# A nanobody against a Bet v I family protein

A phenylalanine sits on one of the target's helices, amid a patch of hydrophobic side chains with charged residues nearby. The target is a Bet v I/Major latex protein domain-containing protein from Pentapetalae, and the binder is a nanobody. All structures and outcomes here are model predictions, untested by experiment.

Target sequence: MAYETKTQAKVSVGIQTLWKALSHDMRFIVPKAFSTHVRDIQLLEGDGGLHSILLFHLSDGASERYQKERIVEFDESSCSIGLEVTEGGKLDAGFSAYTTFFKLTAAAEAETVVDIRVVYQTDTGESLISTQKTTDPTLSFLNCLEAYLRNEV

Starting nanobody: QVQLAESGGGLVQAGGSLRLSCAASGRTDSIANMGWFRQAPGKERDFVAGIDWDDGKTYYADSVKGRFTITRDNYKNTLYLQMDSLKPEDTAVYYCKGLLFGPFPWDAYKVWGQGTLVTVSS

Predicted structure:
Amino acid sequence: MAYETKTQAKVSVGIQTLWKALSHDMRFIVPKAFSTHVRDIQLLEGDGGLHSILLFHLSDGASERYQKERIVEFDESSCSIGLEVTEGGKLDAGFSAYTTFFKLTAAAEAETVVDIRVVYQTDTGESLISTQKTTDPTLSFLNCLEAYLRNEV
Amino acid sequence: QVQLAESGGGLVQAGGSLRLSCAASGRTDSIANMGWFRQAPGKERDFVAGIDWDDGKTYYADSVKGRFTITRDNYKNTLYLQMDSLKPEDTAVYYCKGLLFGPFPWDAYKVWGQGTLVTVSS
């Protein structure tokens, strides 16, 4: 059975800057913005667009981990991107499927509204996961990314 | 990180009762869910019961509904499994499992305890 959670964030970064950070430049910006948690993001397959596979190399202070994500939605005209976990990460933590969708809408010159949708399934026999546990980490991600991008000139 | 330590396993007669404990230690503020799993010899590890750590909602496998009760003590960070009306088919190694969610999307972990053996004799 698939579940869906939605939320919205307002990010004080212009849509073009934020879109590049979440799409074309994600594998370069995210390791810099989250350097204590993300060591590197490697492009394993594809050109960085639809159907590309990204390998996140992670460190949590106690162990090295990784997760693979496939870009399952990529639309430049609507500034929409979807990222499905295909190995590791959430799939090691009670989820059998986990996909995050972002859609960006300009609110002002330096302000973007981000619609966030998480579609997930849990392993048979696992407890249901609180809806806040699927969207709150993504909101925290956007908040830290916002802070990083605002400090770049 | 979080470490889990189970206790309370042992030998019990069919129809009897047993209470398992799982003490969580370390950085326990990220616990999102905890649960019990069991593995009988030659079988895969199966879900028994789980509890949402924030709202206390509980979930049970059909095979244990009405006989087992999962509870928690958030002050002691301890998970319990009260097992009543035990049957020989409940014989297994019982494992405590924690799901931990940190502040960012990639901060999702699972941890297992070492397991505690429950033997139910005929």
């Amino acid at each position: 059975m698939a579940y869906e959670t939605k939320t919205q964030a307002k990010v004080s970064v212009g849509i073009q800057t934020l879109w590049k950070a979440l799409s074309h430049d994600m594998r370069f910006i995210v390791p810099k913005a989250f350097s204590t948690h993300v060591r590197d993001i490697q492009l394993l397959e594809g050109d960085g667009g639809l159907h590309s596979i990204l390998l996140f190399h992670l460190s949590d202070g106690a162990s090295e981990r990784y997760q693979k994500e496939r870009i399952v939605e990529f639309d430049e005209s609507s500034c929409s991107i979807g990222l499905e976990v295909t190995e590791g990460g959430k799939l090691d933590a009670g989820f059998s499927a986990y996909t995050t969708f972002f859609k960006l809408t300009a609110a002002a010159e330096a302000e973007t509204v981000v619609d966030i949708r998480v579609v997930y399934q849990t392993d048979t026999g696992e407890s249901l996961i609180s809806t806040q546990k699927t969207t709150d980490p993504t909101l925290s991600f956007l908040n830290c990314l916002e802070a990083y991008l605002r400090n770049e000139v | 990180q979080v470490q889990l330590a189970e206790s309370g396993g042992g030998l019990v007669q069919a129809g009897g009762s047993l209470r398992l404990s799982c003490a969580a230690s370390g950085r326990t503020d990220s616990i999102a869910n905890m649960g019990w799993f069991r593995q009988a010899p030659g079988k895969e590890r199966d879900f028994v019961a789980g509890i949402d750590w924030d709202d206390g909602k509980t979930y049970y496998a059909d095979s244990v509904k009405g006989r087992f009760t999962i509870t928690r003590d958030n002050y002691k960070n301890t998970l319990y499994l009260q097992m009543d009306s035990l049957k020989p088919e409940d014989t297994a190694v019982y494992y405590c499992k924690g799901l931990l969610f940190g502040p960012f999307p990639w901060d999702a972990y699972k941890v297992w305890g070492q397991g505690t053996l429950v033997t139910v004799s005929s």

Numbering runs sequentially along each chain, with no antibody scheme. That phenylalanine is target F141, initially touched by binder F104, P105 and W106 in CDR3. Each round mutates the parent sequence, the best binder so far, and is compared with it.

## CDR3 and the target's strands

Problem: What's W106T, in CDR3, likely to do to binding?

Solution: Likely enhance it, and T106 is carried forward. The tryptophan lies against target F34, H37, V38, L58 and F141. In a shifted pose, threonine instead hydrogen-bonds to target Q67 and E69 and pairs backbones with K90. These polar bonds plausibly outweigh the lost hydrophobic contact.

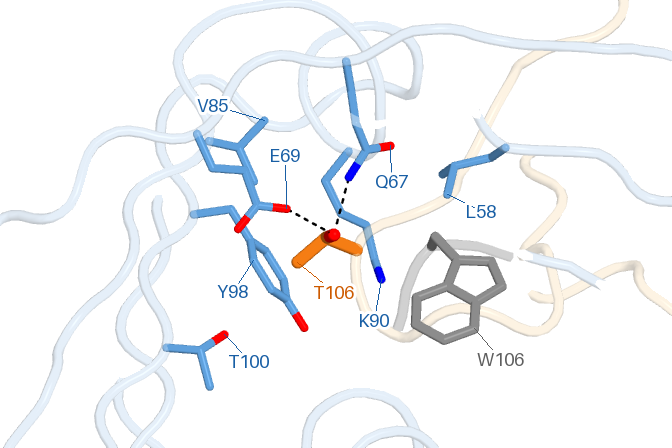
W106T near target Q67, E69 and K90, with the old side chain gray, the new one orange and target residues blue. In every panel, a dashed line is a polar contact in that particular model; only those that persist from model to model count as bonds in the text.

Problem: What do D54A in CDR2 and P105L, A108H and Y109E in CDR3 do to predicted binding?

Solution: They weaken it greatly, so the parent stays. In the parent, D54 forms a salt bridge with target K133, P105 touches P137, T138 and F141, A108 meets K90, and Y109 meets R65. The variant has no reliable pose, and no single mutation can be blamed.

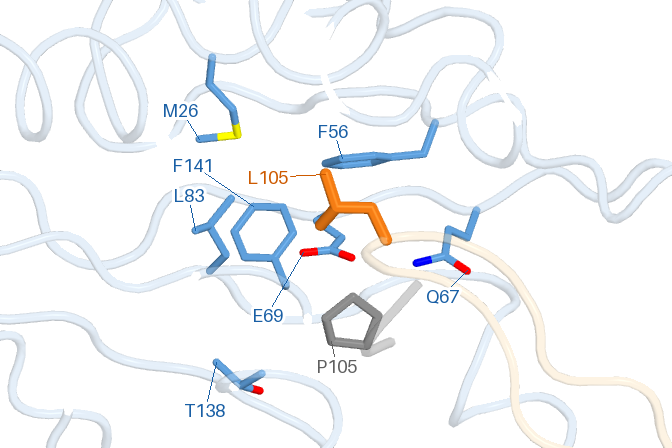
P105L laid onto the earlier pose, near target F56, T138 and F141.

## CDR1 and contacts around target A93

Problem: Tighter or looser predicted binding after A32W in CDR1 and K110R in CDR3?

Solution: Tighter, and both join the parent sequence. A32 only grazes target K133, whereas tryptophan reaches G94, F95 and I129 and hydrogen-bonds to the A93 backbone. K110 skims target D92, while arginine bonds to its backbone. Either longer reach could explain the gain.

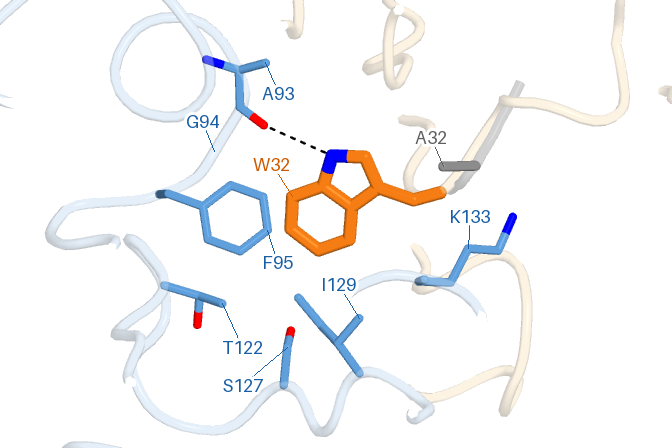
A32W beside target A93, G94, F95 and I129.

Problem: Does the CDR3 variant F101I gain or lose predicted affinity?

Solution: It loses affinity and is dropped. Phenylalanine spans target K90, F95 and K133, but isoleucine keeps only K133. In this pose, the smaller side chain apparently cannot bridge the same surface.

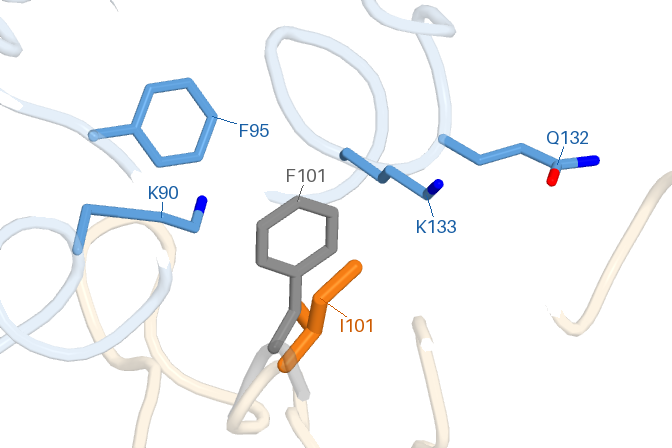
F101I among target K90, F95 and K133.

Problem: Consider D29Y in CDR1. Does it raise, lower or preserve modelled binding?

Solution: Lowers it, so D29 stays. Neither side chain makes lasting contact with the target, leaving the loss unexplained.

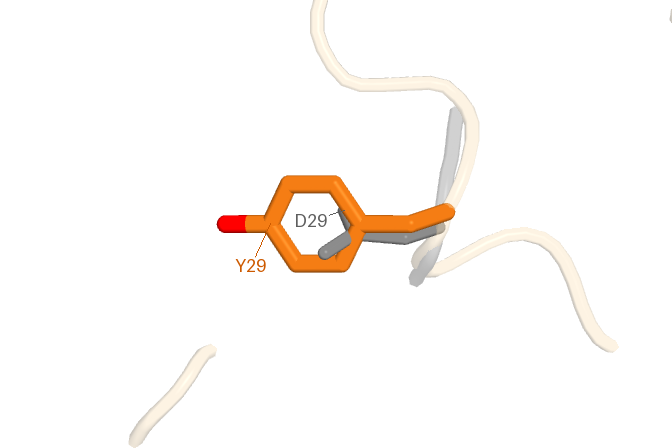
D29Y, with the old binder laid onto the new pose and no target residue close enough to draw.

Problem: Would D55G in CDR2 and L99T in CDR3 likely compromise the binder's hold?

Solution: Yes, likely so, and the parent stands. Position 55 has no persistent contact either way, and both residues at 99 touch target A93. Binder P103 loses target D60. Polar threonine may suit alanine's methyl group less well, or glycine may loosen CDR2.

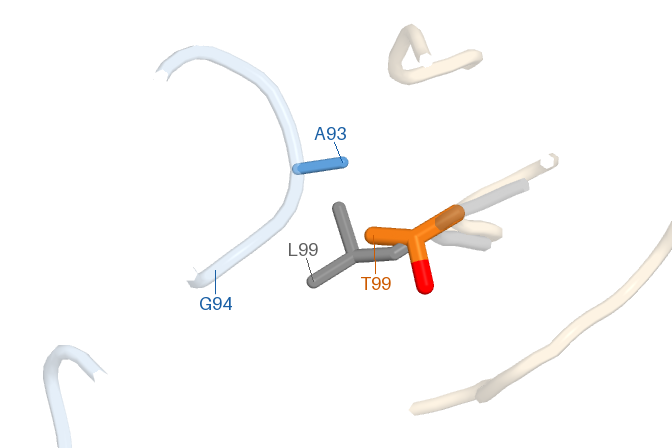
L99T next to target A93 and G94.

## The CDR3 tip and target F141

Problem: What are D55Y in CDR2 and L99F, F104H and T106A in CDR3 likely to do to binding?

Solution: Likely diminish it severely, and none is kept. No dependable pose emerges. D55 has no steady partner, L99 touches target A93, and F104 nestles among V38, F56, L58 and F141. Histidine is more polar than that patch would seem to favor, and alanine lacks the hydroxyl for bonding to target Q67 and E69, but neither effect is isolated.

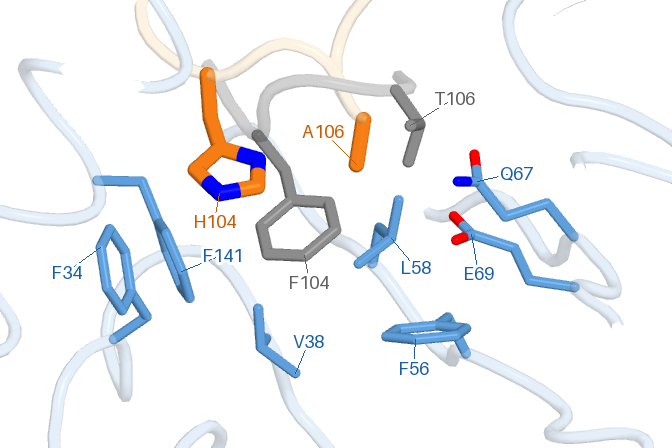
T106A and F104H laid onto the earlier pose, near target F56, Q67, E69 and F141.

Problem: What do D52N in CDR2 and F101I, P103K and T106W in CDR3 do to modelled binding?

Solution: They strengthen it, and all are carried forward. The pose shifts, returning W106 to the hydrophobic patch and F104 to target H37, S140 and C144. Where D52 brushed target S127, N52 hydrogen-bonds to the L128 backbone. Position 103 trades target H37 and D60 for S140, and I101 reaches F95 and K133 but not K90.

F101I hurt on its own, and threonine earlier beat tryptophan at 106, so these choices seem to depend on their neighbors and the pose.

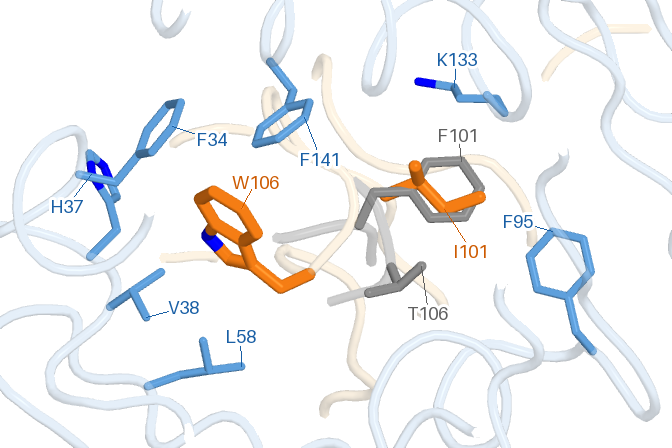
T106W and F101I with target F34, L58, F95, K133 and F141.

Problem: Tighter or looser predicted binding after K103P and D107P, both in CDR3?

Solution: Much looser, so the parent stays. Position 103 moves from target S140 to P137. P107 touches target L58, R65 and G89 but cannot replace aspartate's salt bridge with R65. Losing that charge pair, or constraining the loop with extra prolines, may be the cause.

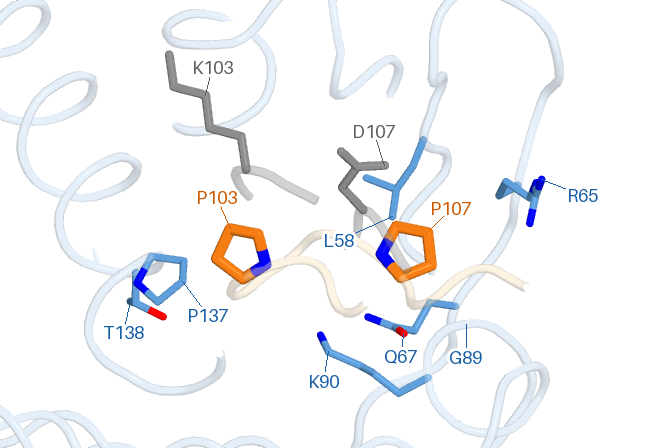
D107P and K103P near target R65, G89 and P137.

## CDR2, CDR1 and the target's L128 to K133 stretch

Problem: Does the CDR2 variant carrying N52G and D54Y gain or lose predicted affinity?

Solution: It loses a great deal and is discarded. In the parent, N52 hydrogen-bonds to the target's L128 backbone and D54 to S130. Neither replacement holds a steady contact, suggesting that this loop suits compact polar partners.

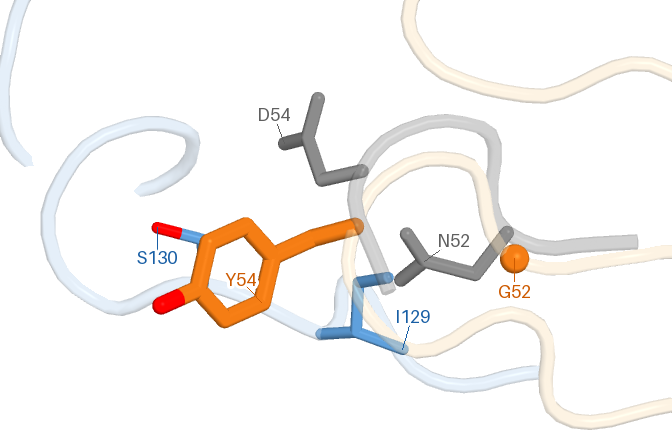
D54Y and N52G near target I129 and S130, with the old binder laid onto the new pose.

Problem: Consider W32E in CDR1 with P105I in CDR3. Do they raise, lower or preserve computed binding?

Solution: Lower it sharply, and the parent stands. Glutamate keeps target K133 but gives up the A93 bond and contact with G94, T122 and I129. Isoleucine retains proline's contacts and adds target T138, yet the pose shifts and binder F104 loses target F141. A poorly placed charge or the loss of proline's rigidity could be responsible.

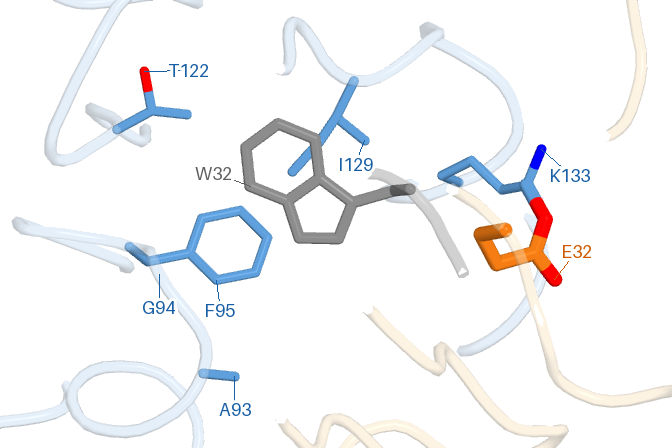
W32E near target A93, G94, I129 and K133.

Problem: Would S30A and I31L in CDR1 likely compromise the binder's hold?

Solution: Unlikely; it probably stays about the same, and the parent is retained. Both positions only graze target K133 before and after, as expected of peripheral residues.

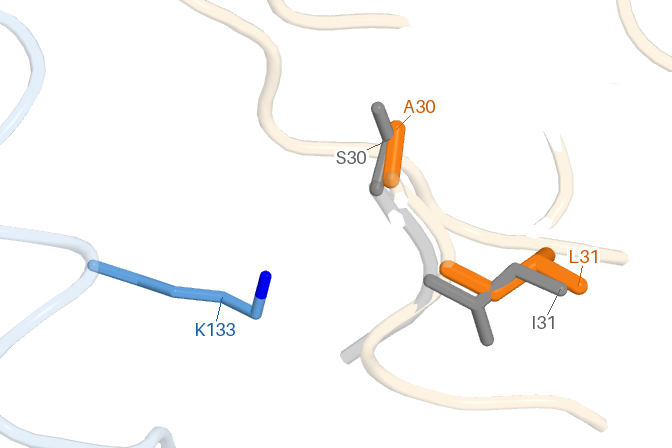
S30A and I31L beside target K133.

Problem: What are W32A in CDR1 and A108V in CDR3 likely to do to binding?

Solution: Likely enhance it, and both are kept. A32 gives up all of tryptophan's contacts except target K133. V108 keeps alanine's contact with target K90 and adds F95, while binder N33 and N52 settle against target L128. Valine may fill space better, or removing tryptophan may ease the fit. Losing the ring alone therefore seems insufficient to explain the W32E and P105I result.

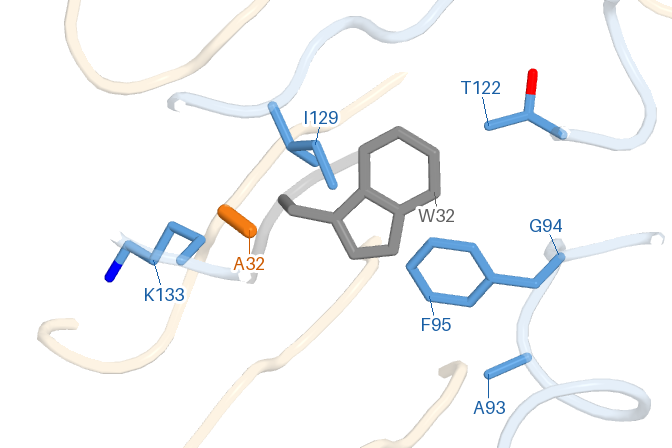
W32A facing target A93, F95, I129 and K133.

## The hydrophobic patch and its margins

Problem: What do W106A and R110K in CDR3 do to predicted binding?

Solution: Nothing notable; it holds steady and the parent stays. A106 retains target L58 and the backbone bond to R65 but loses V30, F34, V38, F56 and F141. K110, like arginine, bonds to the target's D92 backbone. New hydrogen bonds from binder I101 to target K133 and binder Y109 to target D60 may compensate for the missing ring.

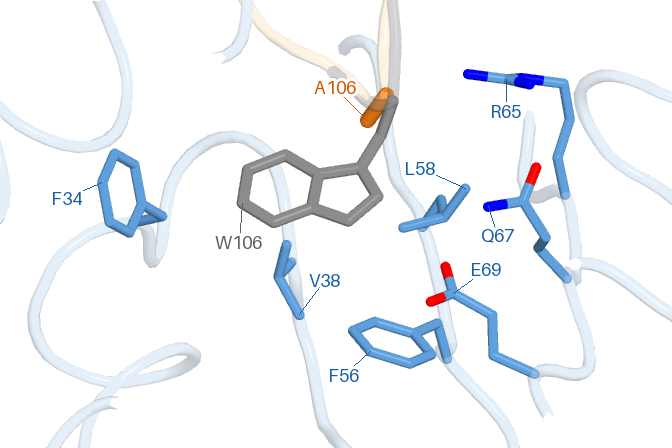
W106A among target F34, V38, F56, L58 and R65.

Problem: Tighter or looser modelled binding after Y59W in CDR2?

Solution: Neither, really, so Y59 stays. Both rings rest against target E126 and L128, and the larger one finds no new partner.

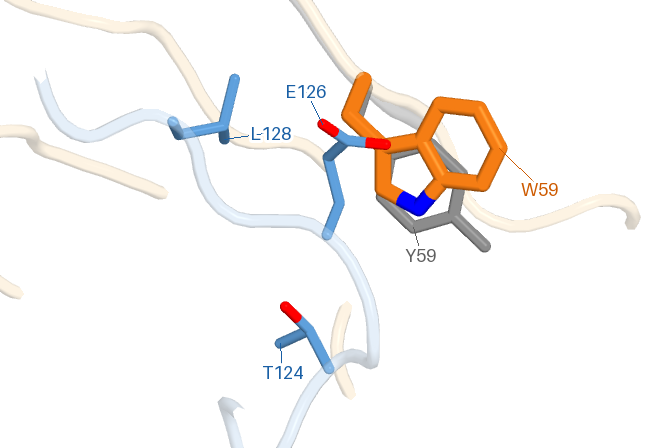
Y59W alongside target T124, E126 and L128.

## What this target wants

The best design comes from the W32A and A108V round and differs from the start by D52N, F101I, P103K, A108V and K110R. It is predicted to bind far better, with a confidently modelled interface.

Final nanobody: QVQLAESGGGLVQAGGSLRLSCAASGRTDSIANMGWFRQAPGKERDFVAGINWDDGKTYYADSVKGRFTITRDNYKNTLYLQMDSLKPEDTAVYYCKGLLIGKFPWDVYRVWGQGTLVTVSS

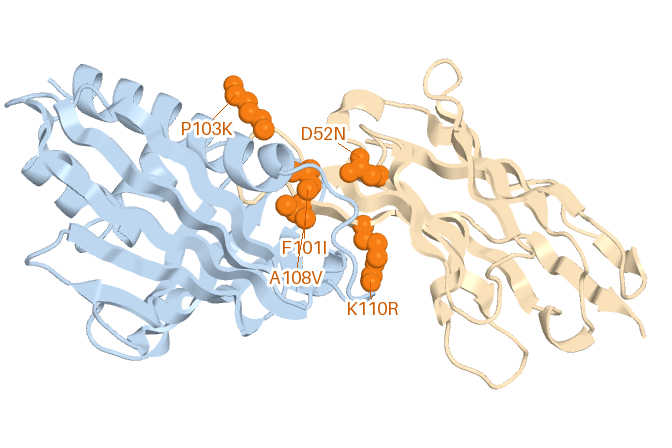
The final complex, target pale blue and binder pale orange, with side chains that differ from the start as orange spheres.

The predictions favor a hydrophobic CDR3 tip, with binder F104, P105 and W106 around target F141. Position 106 is the adaptable one: threonine suits a different pose, and alanine is tolerated alongside R110K. Nearby, they favor nonpolar L99 and V108 against target F95, aspartate at 107 for target R65, and a long basic residue at 110 to reach the target's D92 backbone. The best choice at 101 appears to depend on context.

In CDR2, the models prefer compact polar residues at 52 and 54 along target L128 to S130, and accept tyrosine or tryptophan at 59. Position 32 needs no large ring.

They disfavor D29Y and the combinations that strip CDR2's hydrogen bonds, replace F104 or P105, put proline at 107, or make position 99 polar. Those combinations changed several residues at once, so the case against each individual mutation remains tentative.